Swapping residues in an antibody Fv against a DUF1492 protein

The starting design is an antibody Fv that sits across a mostly helical face of a DUF1492 domain-containing protein from Acetobacterium.

Target sequence: MQKQIRAEIEECVRERIRIKAFLDTVKMPKLRTVLQLTYIECLDVDEIAIRLDYCSRQIQRLQDQALDLLET

Starting design: VH: EVQLQQSGAELVRPGASVKLSCKASGYPFTRLFIHWVKQTPVHGLEWIGAIDPEIGKAVYNQKFKGKATLTADISSTTAYMELRSLTSEDSAVYFCISRAPGRIRDYWGQGTTLTVSS VL: DIVMTQSPSSLAVSAGEKVTLSCKSSQSLLDKFNQKNYLAWYQQKPGLSPTLLIYWASTRFSGVPDRFTGSGSGTDFTLTITSVQAEDLAVYYCKQSAGRTTFGGGTKLEIK

A model of the two together, with the target as the first chain:
Amino acid sequence: MQKQIRAEIEECVRERIRIKAFLDTVKMPKLRTVLQLTYIECLDVDEIAIRLDYCSRQIQRLQDQALDLLET
Amino acid sequence: EVQLQQSGAELVRPGASVKLSCKASGYPFTRLFIHWVKQTPVHGLEWIGAIDPEIGKAVYNQKFKGKATLTADISSTTAYMELRSLTSEDSAVYFCISRAPGRIRDYWGQGTTLTVSS
Amino acid sequence: DIVMTQSPSSLAVSAGEKVTLSCKSSQSLLDKFNQKNYLAWYQQKPGLSPTLLIYWASTRFSGVPDRFTGSGSGTDFTLTITSVQAEDLAVYYCKQSAGRTTFGGGTKLEIK
Repeated sequence: MQKQIRAEIEECVRERIRIKAFLDTVKMPKLRTVLQLTYIECLDVDEIAIRLDYCSRQIQRLQDQALDLLET
Repeated sequence: EVQLQQSGAELVRPGASVKLSCKASGYPFTRLFIHWVKQTPVHGLEWIGAIDPEIGKAVYNQKFKGKATLTADISSTTAYMELRSLTSEDSAVYFCISRAPGRIRDYWGQGTTLTVSS
Repeated sequence: DIVMTQSPSSLAVSAGEKVTLSCKSSQSLLDKFNQKNYLAWYQQKPGLSPTLLIYWASTRFSGVPDRFTGSGSGTDFTLTITSVQAEDLAVYYCKQSAGRTTFGGGTKLEIK
């Protein structure tokens, strides 16, 4: 039980360090916020929808838009 | 340890409303969202909605808008789901779920069986 | 919404046999940023709530026996159980979290 919870936290921390470096490069505040909630706070689409008062489809679209920036 | 204790089985008549509860323990209640799912033999697991206990805001699967209302009481660390205008199609097992960070782990309540019968 | 289709709907096998369960999604579940598929497998034994077996399509959750193996990427996913045991009697669900959470219809596994 406690080993599983610790492992989940440590994985999130490692990803957060990598993601913070990327977020410093994203200039659009809306995209940066979505990425922060997605990869730093580790919220799912429905939870992000609650926080940002957007529908889940809008959140998916913003996530896809942000990922397109990574591919260029 | 995270535990979600759901209220006991309910037998109700068509047209009534019922309020199901989900008592959380083992973590700071306002830090995690509470999700609700419906389980039937025909449809399997269906996501109903989620609530942020800190701010009291919820989102719903469109199929369940008007049927379900999600609330949370911070002082008792309990989430609630009210189902209104009950019909036999609302007979199901209902689970509450608390989602941990990292998108890996869900903590499931034990389920509440609702039977809607005349 | 992302539609999840599981097959078969049920099957019965003898202890010791290998089974393969299929889960297909209407959209890719692969996150291009982190290269993870947001697909999980859950086991629900009779009378109990679902428990996590596999996450990110192929990563076994802590304490899950080695006979459970997840595979696949994108839209096609498989749960394989090698040498099925009597305790594996359950319904198995796939779940996606790439969009609004949706589940597959489940596969009921019975042991002869």

The heavy chain gathers around target Asp44, Asp46, Glu47, Ile50 and Arg51. The light chain's CDR-L3 loop also reaches Asp46, while CDR-L1 covers a largely hydrophobic patch around target Tyr39. Numbering is sequential along each chain. All structures and binding effects here are computed, not measured.

The first round swaps heavy Arg105→Lys in CDR-H3, where the arginine has no lasting contact with the target. In this model, the swap appears to leave the Fv far worse at binding. The variant cannot be placed reliably, and the contacts do not explain why. The starting design remains the current lead.

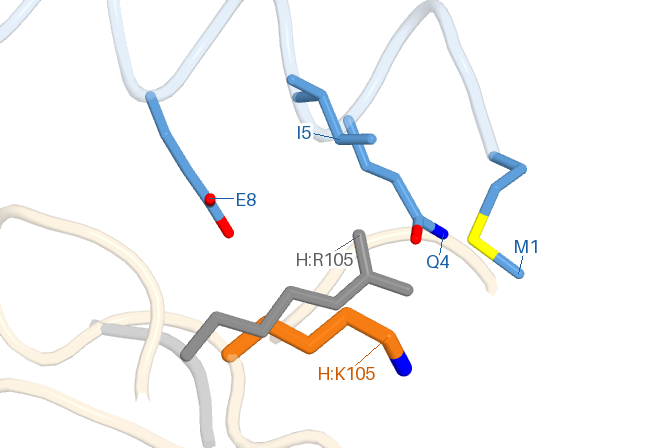
Heavy Arg105→Lys overlaid on the earlier pose, with the old side chain gray, the new one orange, and target Met1, Gln4, Ile5 and Glu8 blue. Dashes in these pictures mark polar contacts in a single prediction; the text goes by what most predictions agree on, which may be fewer bonds.

Next comes light Lys32→Ser in CDR-L1, replacing a lysine that forms a salt bridge with target Glu71. Predicted binding deteriorates sharply, so the lysine stays. No dependable pose emerges, but a short, neutral serine cannot make that bridge, which may help anchor the loop.

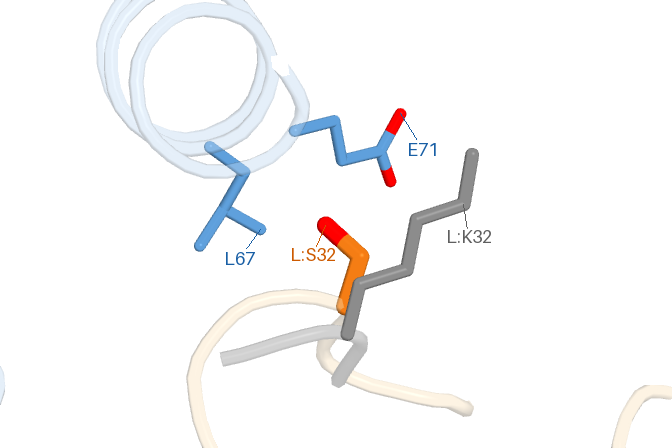
Light Lys32→Ser overlaid on the earlier pose, with target Leu67 and Glu71.

Light Phe33→Arg changes the neighboring residue, whose ring rests against target Arg18, Ile19, Phe22, Tyr39, Leu67 and Leu70. The prediction marks this as probably a worse binder, and it is dropped. Its placement is uncertain, though a charged group likely suits this greasy patch poorly.

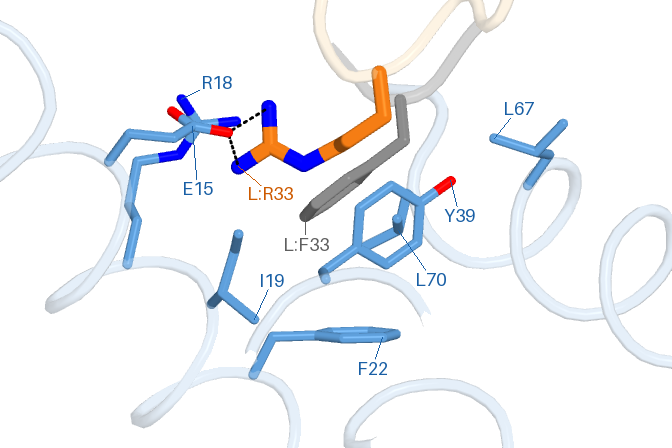
Light Phe33→Arg among target Arg18, Ile19, Phe22, Tyr39, Leu67 and Leu70.

Light Asn34→Lys replaces a CDR-L1 residue that only grazes target Arg18 and Tyr39. In predicted binding, the variant is superior to the current lead and takes its place. The lysine lies against target Tyr39 and Glu15 and forms a salt bridge with the latter. Its length and charge probably let it engage an acid that asparagine left unused.

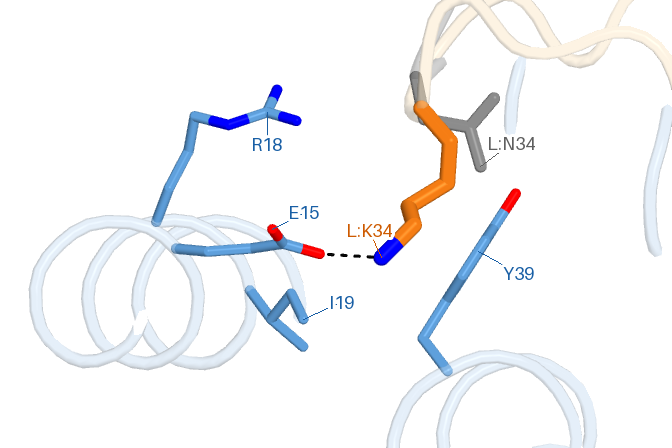
Light Asn34→Lys with target Glu15, Arg18, Ile19 and Tyr39.

In CDR-L3, light Arg100→Ser replaces an arginine that leans on target Ser56 in the current lead. The new sequence is predicted to bind more tightly and is carried forward. The serine hydrogen-bonds to target Asp46, and heavy Val59 gains contact with that residue, although light Thr101 loses its hydrogen bonds to it. A compact donor may fit beside this acid better than a long side chain does.

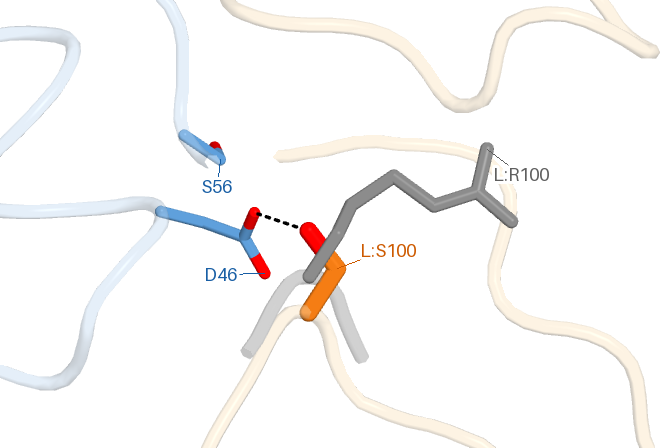
Light Arg100→Ser with target Asp46 and Ser56.

Heavy Asp52→Leu alters a CDR-H2 residue that is salt-bridged to target Arg51. The modelled grip tightens, making this the current lead. Leucine settles against target Ile50, heavy Lys57 meets target Asp53, and light Thr101 regains its bonds to target Asp46, while heavy Arg99 loses its bridge to target Asp44. Hydrophobic packing and the adjusted fit apparently outweigh the lost charge pairs, which often contribute little when exposed to water.

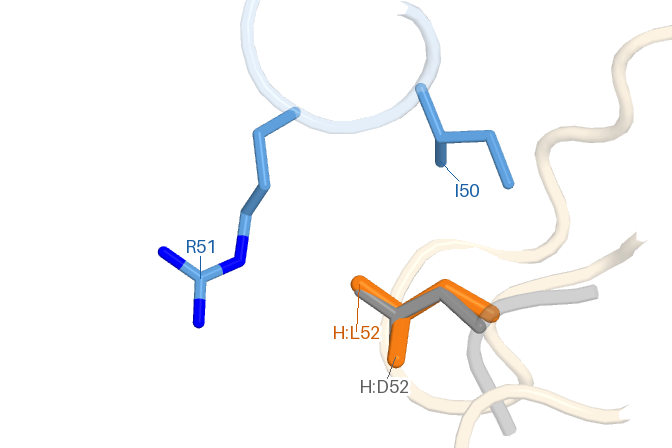
Heavy Asp52→Leu with target Ile50 and Arg51.

Light Phe33→Trp enlarges the ring that now touches target Arg18, Ile19, Phe22, Tyr39 and Leu70, at a position whose backbone hydrogen-bonds to Arg18. In the model, this appears to make binding worse, and phenylalanine stays. Tryptophan keeps most of the packing but loses Phe22 and the backbone bond, and heavy Lys57 no longer rests on target Asp53. The patch seems to select for shape as well as hydrophobicity.

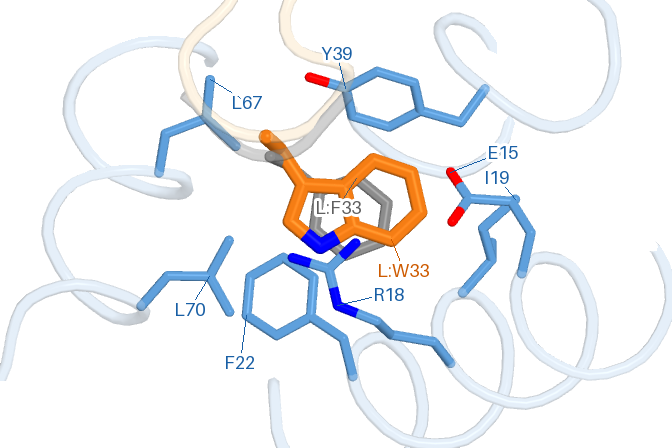
Light Phe33→Trp among target Arg18, Ile19, Phe22, Tyr39 and Leu70.

The next round tries heavy Lys57→Arg in CDR-H2, where lysine lies against target Asp53 in a salt bridge. Computed binding remains comparable, and the current lead is unchanged. Arginine preserves those interactions, touches target Ile50 and hydrogen-bonds to the backbone of target Ile50 and Arg51. The shared positive charge is probably what counts, since the additions bring no clear gain.

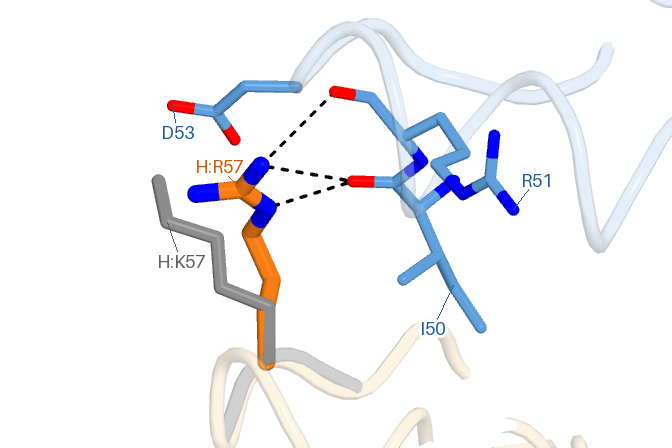
Heavy Lys57→Arg with target Ile50, Arg51 and Asp53.

Heavy Phe33→Tyr adds a hydroxyl to the CDR-H1 ring that sits on target Leu43, Glu47 and Ile50. By the prediction, this is probably a neutral change, and it is not adopted. Tyrosine holds the same contacts and adds packing and a hydrogen bond with target Arg51. That bond may only repay the cost of taking the hydroxyl out of water.

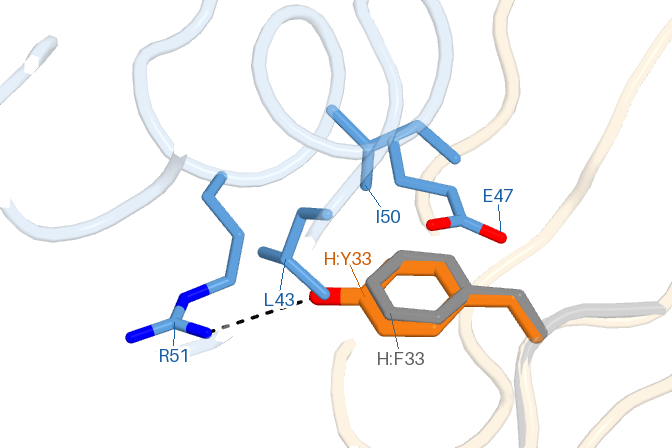
Heavy Phe33→Tyr with target Leu43, Glu47, Ile50 and Arg51.

Heavy Lys57→Phe puts an aromatic ring in place of the lysine paired with target Asp53. The variant is expected to be far inferior to the current lead at binding and is discarded. The model finds no convincing way to seat it. Since arginine is tolerated here, losing the positive charge beside Asp53 is a plausible cause, though the rigid ring may also fit badly.

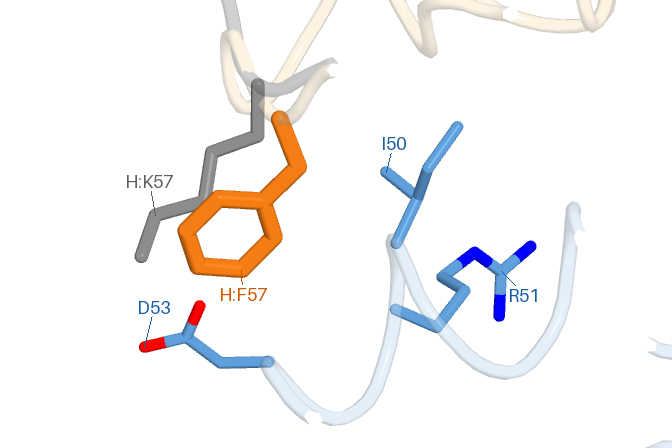
Heavy Lys57→Phe overlaid on the earlier pose, with target Ile50, Arg51 and Asp53.

Light Gly99→Val adds a branched side chain in CDR-L3, where glycine just brushes target Val45 and Gln60. This sequence is predicted to bind more loosely, so glycine stays. Valine contacts Gln60, but light Thr101 loses its hydrogen bonds to target Asp46, and heavy Val59 leaves target Ala49. The added bulk may shift the loop away from more useful contacts.

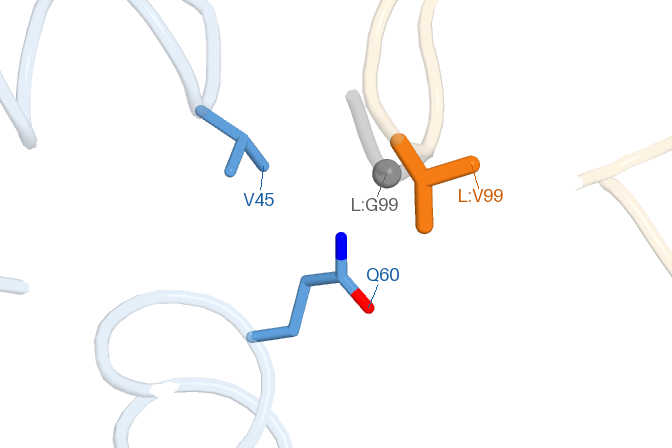
Light Gly99→Val with target Val45 and Gln60.

Heavy His35→Glu replaces a CDR-H1 histidine that touches and hydrogen-bonds to target Glu47. The computed grip loosens greatly, and the swap is rejected. The glutamate lands close to target Asp44 and Asp46. Nearby contacts rearrange, with heavy Glu54 bridging to target Arg51 while heavy Phe33 leaves target Leu43. Repulsion between acids, added to the lost hydrogen bond, is the likely cause.

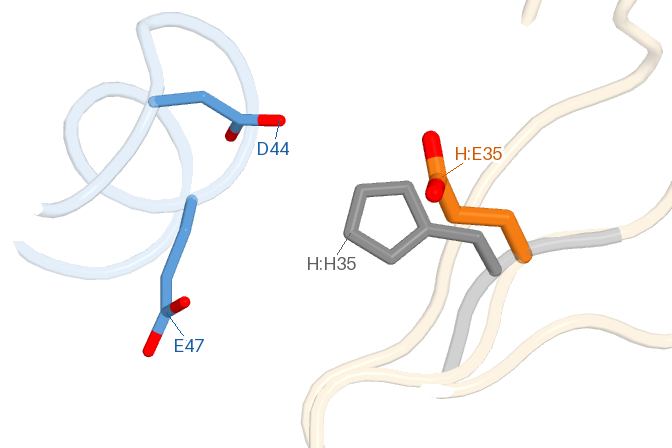
Heavy His35→Glu with target Asp44 and Glu47.

Back in CDR-L1, light Asp31→Trp replaces an aspartate that lies against target Tyr39 and hydrogen-bonds to it. The model suggests a poorer binder, and the current lead stands. Tryptophan spreads over target Leu35, Tyr39 and Leu67 without that bond. Light Phe33 also loses its hold on target Arg18, and heavy Val59 leaves target Ala49, so the broader packing seems to come at the expense of the surrounding fit.

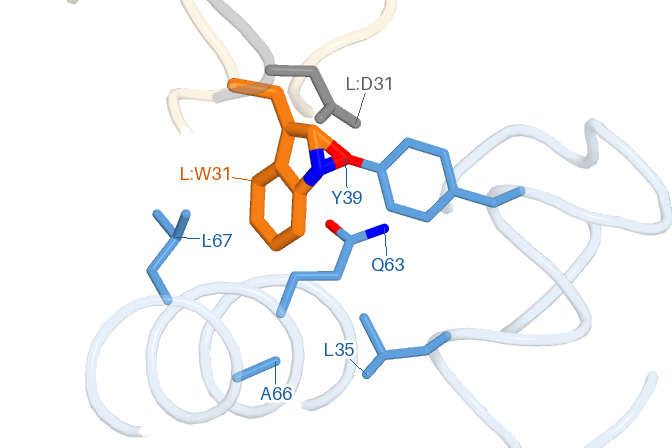
Light Asp31→Trp with target Leu35, Tyr39, Gln63, Ala66 and Leu67.

Light Asp31→Ser puts a small, neutral residue in place of the same partner of target Tyr39. Predicted binding deteriorates severely, and aspartate is retained. Serine still hydrogen-bonds to Tyr39 but no longer packs against it. The same contacts with target Arg18 and Ala49 disappear, although light Lys34 gains target Ile19. Aspartate's charge and shape may organize the loop in a way neither replacement can, with tryptophan's packing offering partial compensation.

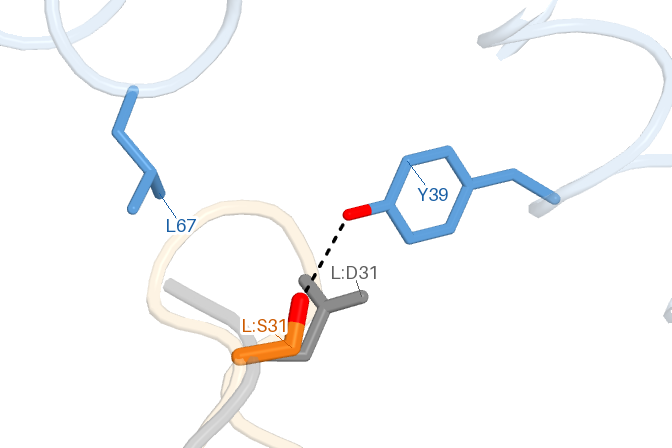
Light Asp31→Ser with target Tyr39 and Leu67.

Heavy Phe33→Leu trades the ring on target Leu43, Glu47 and Ile50 for a smaller aliphatic group. The prediction points to a probably weaker binder, which is set aside. Leucine touches target Asp46 and Glu47 but misses Leu43 and Ile50, and heavy His35 lets go of Glu47. CDR-H2 gains contacts with target Arg51 while losing packing on target Asp53. A flat ring, which tyrosine also supplies, appears to keep this region seated.

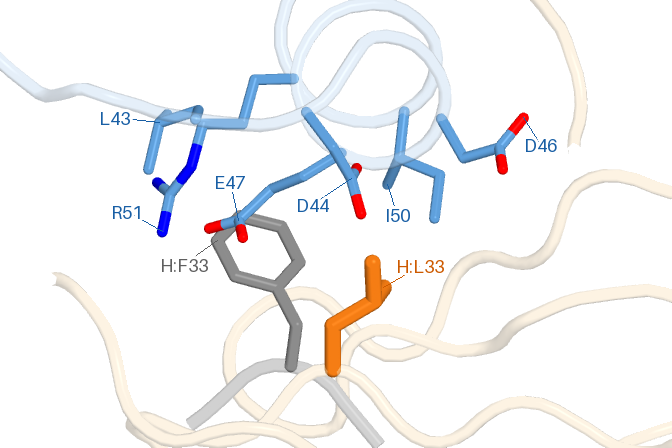
Heavy Phe33→Leu with target Leu43, Asp46, Glu47, Ile50 and Arg51.

Light Gly99→Asn brings a polar side chain to the glycine position skimming target Val45 and Gln60. Its expected binding is inferior to that of the current lead, so it is not kept. Like valine, asparagine reaches Gln60 while light Thr101 loses its bonds to target Asp46 and heavy Val59 parts from target Ala49. This suggests a problem of space or backbone shape more than polarity.

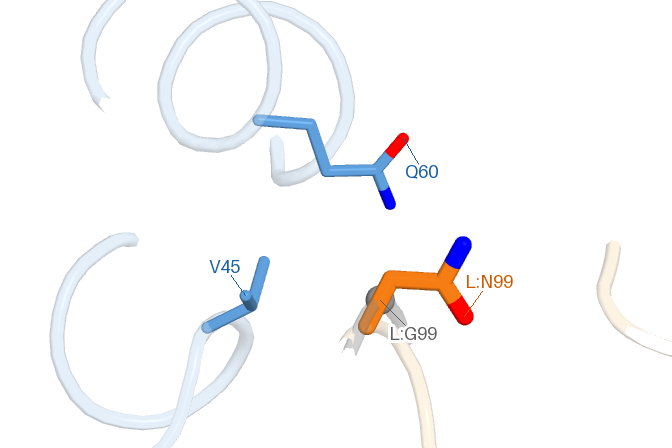
Light Gly99→Asn with target Val45 and Gln60.

Heavy Gly102→Lys lengthens a CDR-H3 residue that makes only glancing contact with target Glu41 and Cys42. The sequence is predicted to bind about as tightly as before, and the current lead holds. Lysine rests against Glu41 but also comes near the positive charge of target Arg16, so the benefit and the penalty may cancel.

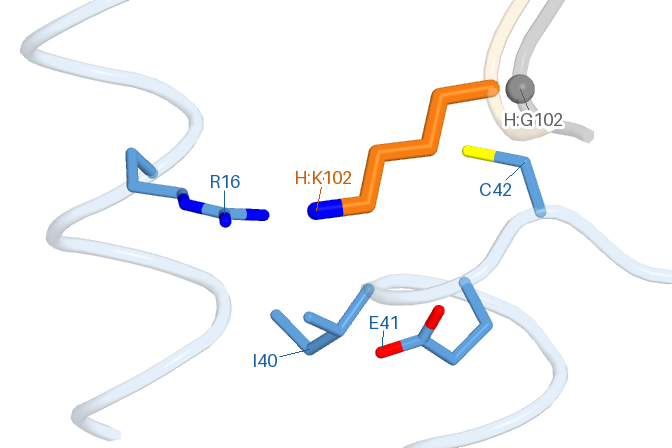
Heavy Gly102→Lys with target Arg16, Ile40, Glu41 and Cys42.

Light Gly99→Glu places an acid where glycine lightly meets target Val45 and Gln60. The modelled grip loosens, and the swap is dropped. Glutamate touches Gln60 and heavy Ile55 gains target Arg51, but light Thr101 again loses its bonds to target Asp46. Hydrophobic, polar and charged replacements share this loss, so glycine's small size or backbone freedom probably allows those bonds to form.

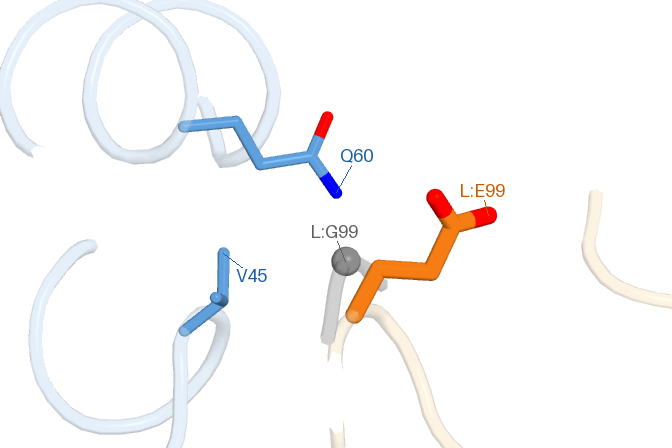
Light Gly99→Glu with target Val45 and Gln60.

The best design overall carries light Asn34→Lys, light Arg100→Ser and heavy Asp52→Leu. It is predicted to bind far better than the starting design, and its interface is modelled with confidence.

Final design: VH: EVQLQQSGAELVRPGASVKLSCKASGYPFTRLFIHWVKQTPVHGLEWIGAILPEIGKAVYNQKFKGKATLTADISSTTAYMELRSLTSEDSAVYFCISRAPGRIRDYWGQGTTLTVSS VL: DIVMTQSPSSLAVSAGEKVTLSCKSSQSLLDKFKQKNYLAWYQQKPGLSPTLLIYWASTRFSGVPDRFTGSGSGTDFTLTITSVQAEDLAVYYCKQSAGSTTFGGGTKLEIK

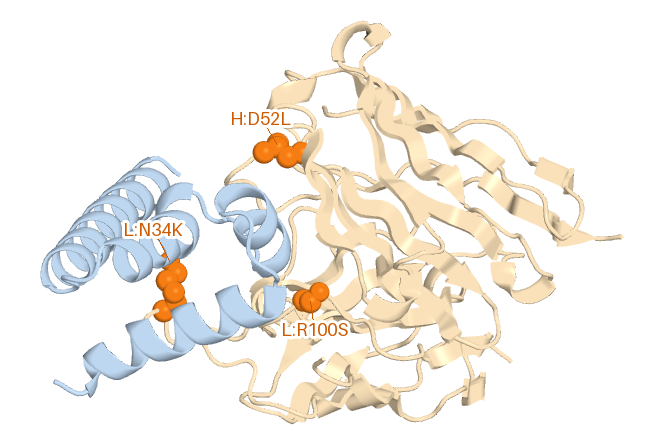
The final complex, with the target pale blue, the binder pale orange and the side chains that differ from the start as orange spheres.

Around target Tyr39, the predictions favor a closely fitted CDR-L1. It has aspartate at light 31, phenylalanine at light 33 on the hydrophobic patch, and lysines at light 32 and 34 to meet target Glu71 and Glu15. At target Asp46, they favor small hydrogen-bonding residues, light Ser100 and Thr101, preceded by glycine at light 99.

Along the target stretch from Leu43 to Asp53, they favor phenylalanine or tyrosine at heavy 33, histidine at heavy 35 facing Glu47, leucine at heavy 52 against Ile50, and lysine or arginine at heavy 57 beside Asp53. They also prefer arginine to lysine at heavy 105, for reasons the contacts do not reveal. They disfavor an acid at heavy 35 beside the target's acidic cluster, arginine or tryptophan at light 33, and the removal of charge at light 31, light 32 or heavy 57. Across this surface, added contacts tend not to improve predicted binding when they cost a well-fitted ring or hydrogen bond nearby without replacing it.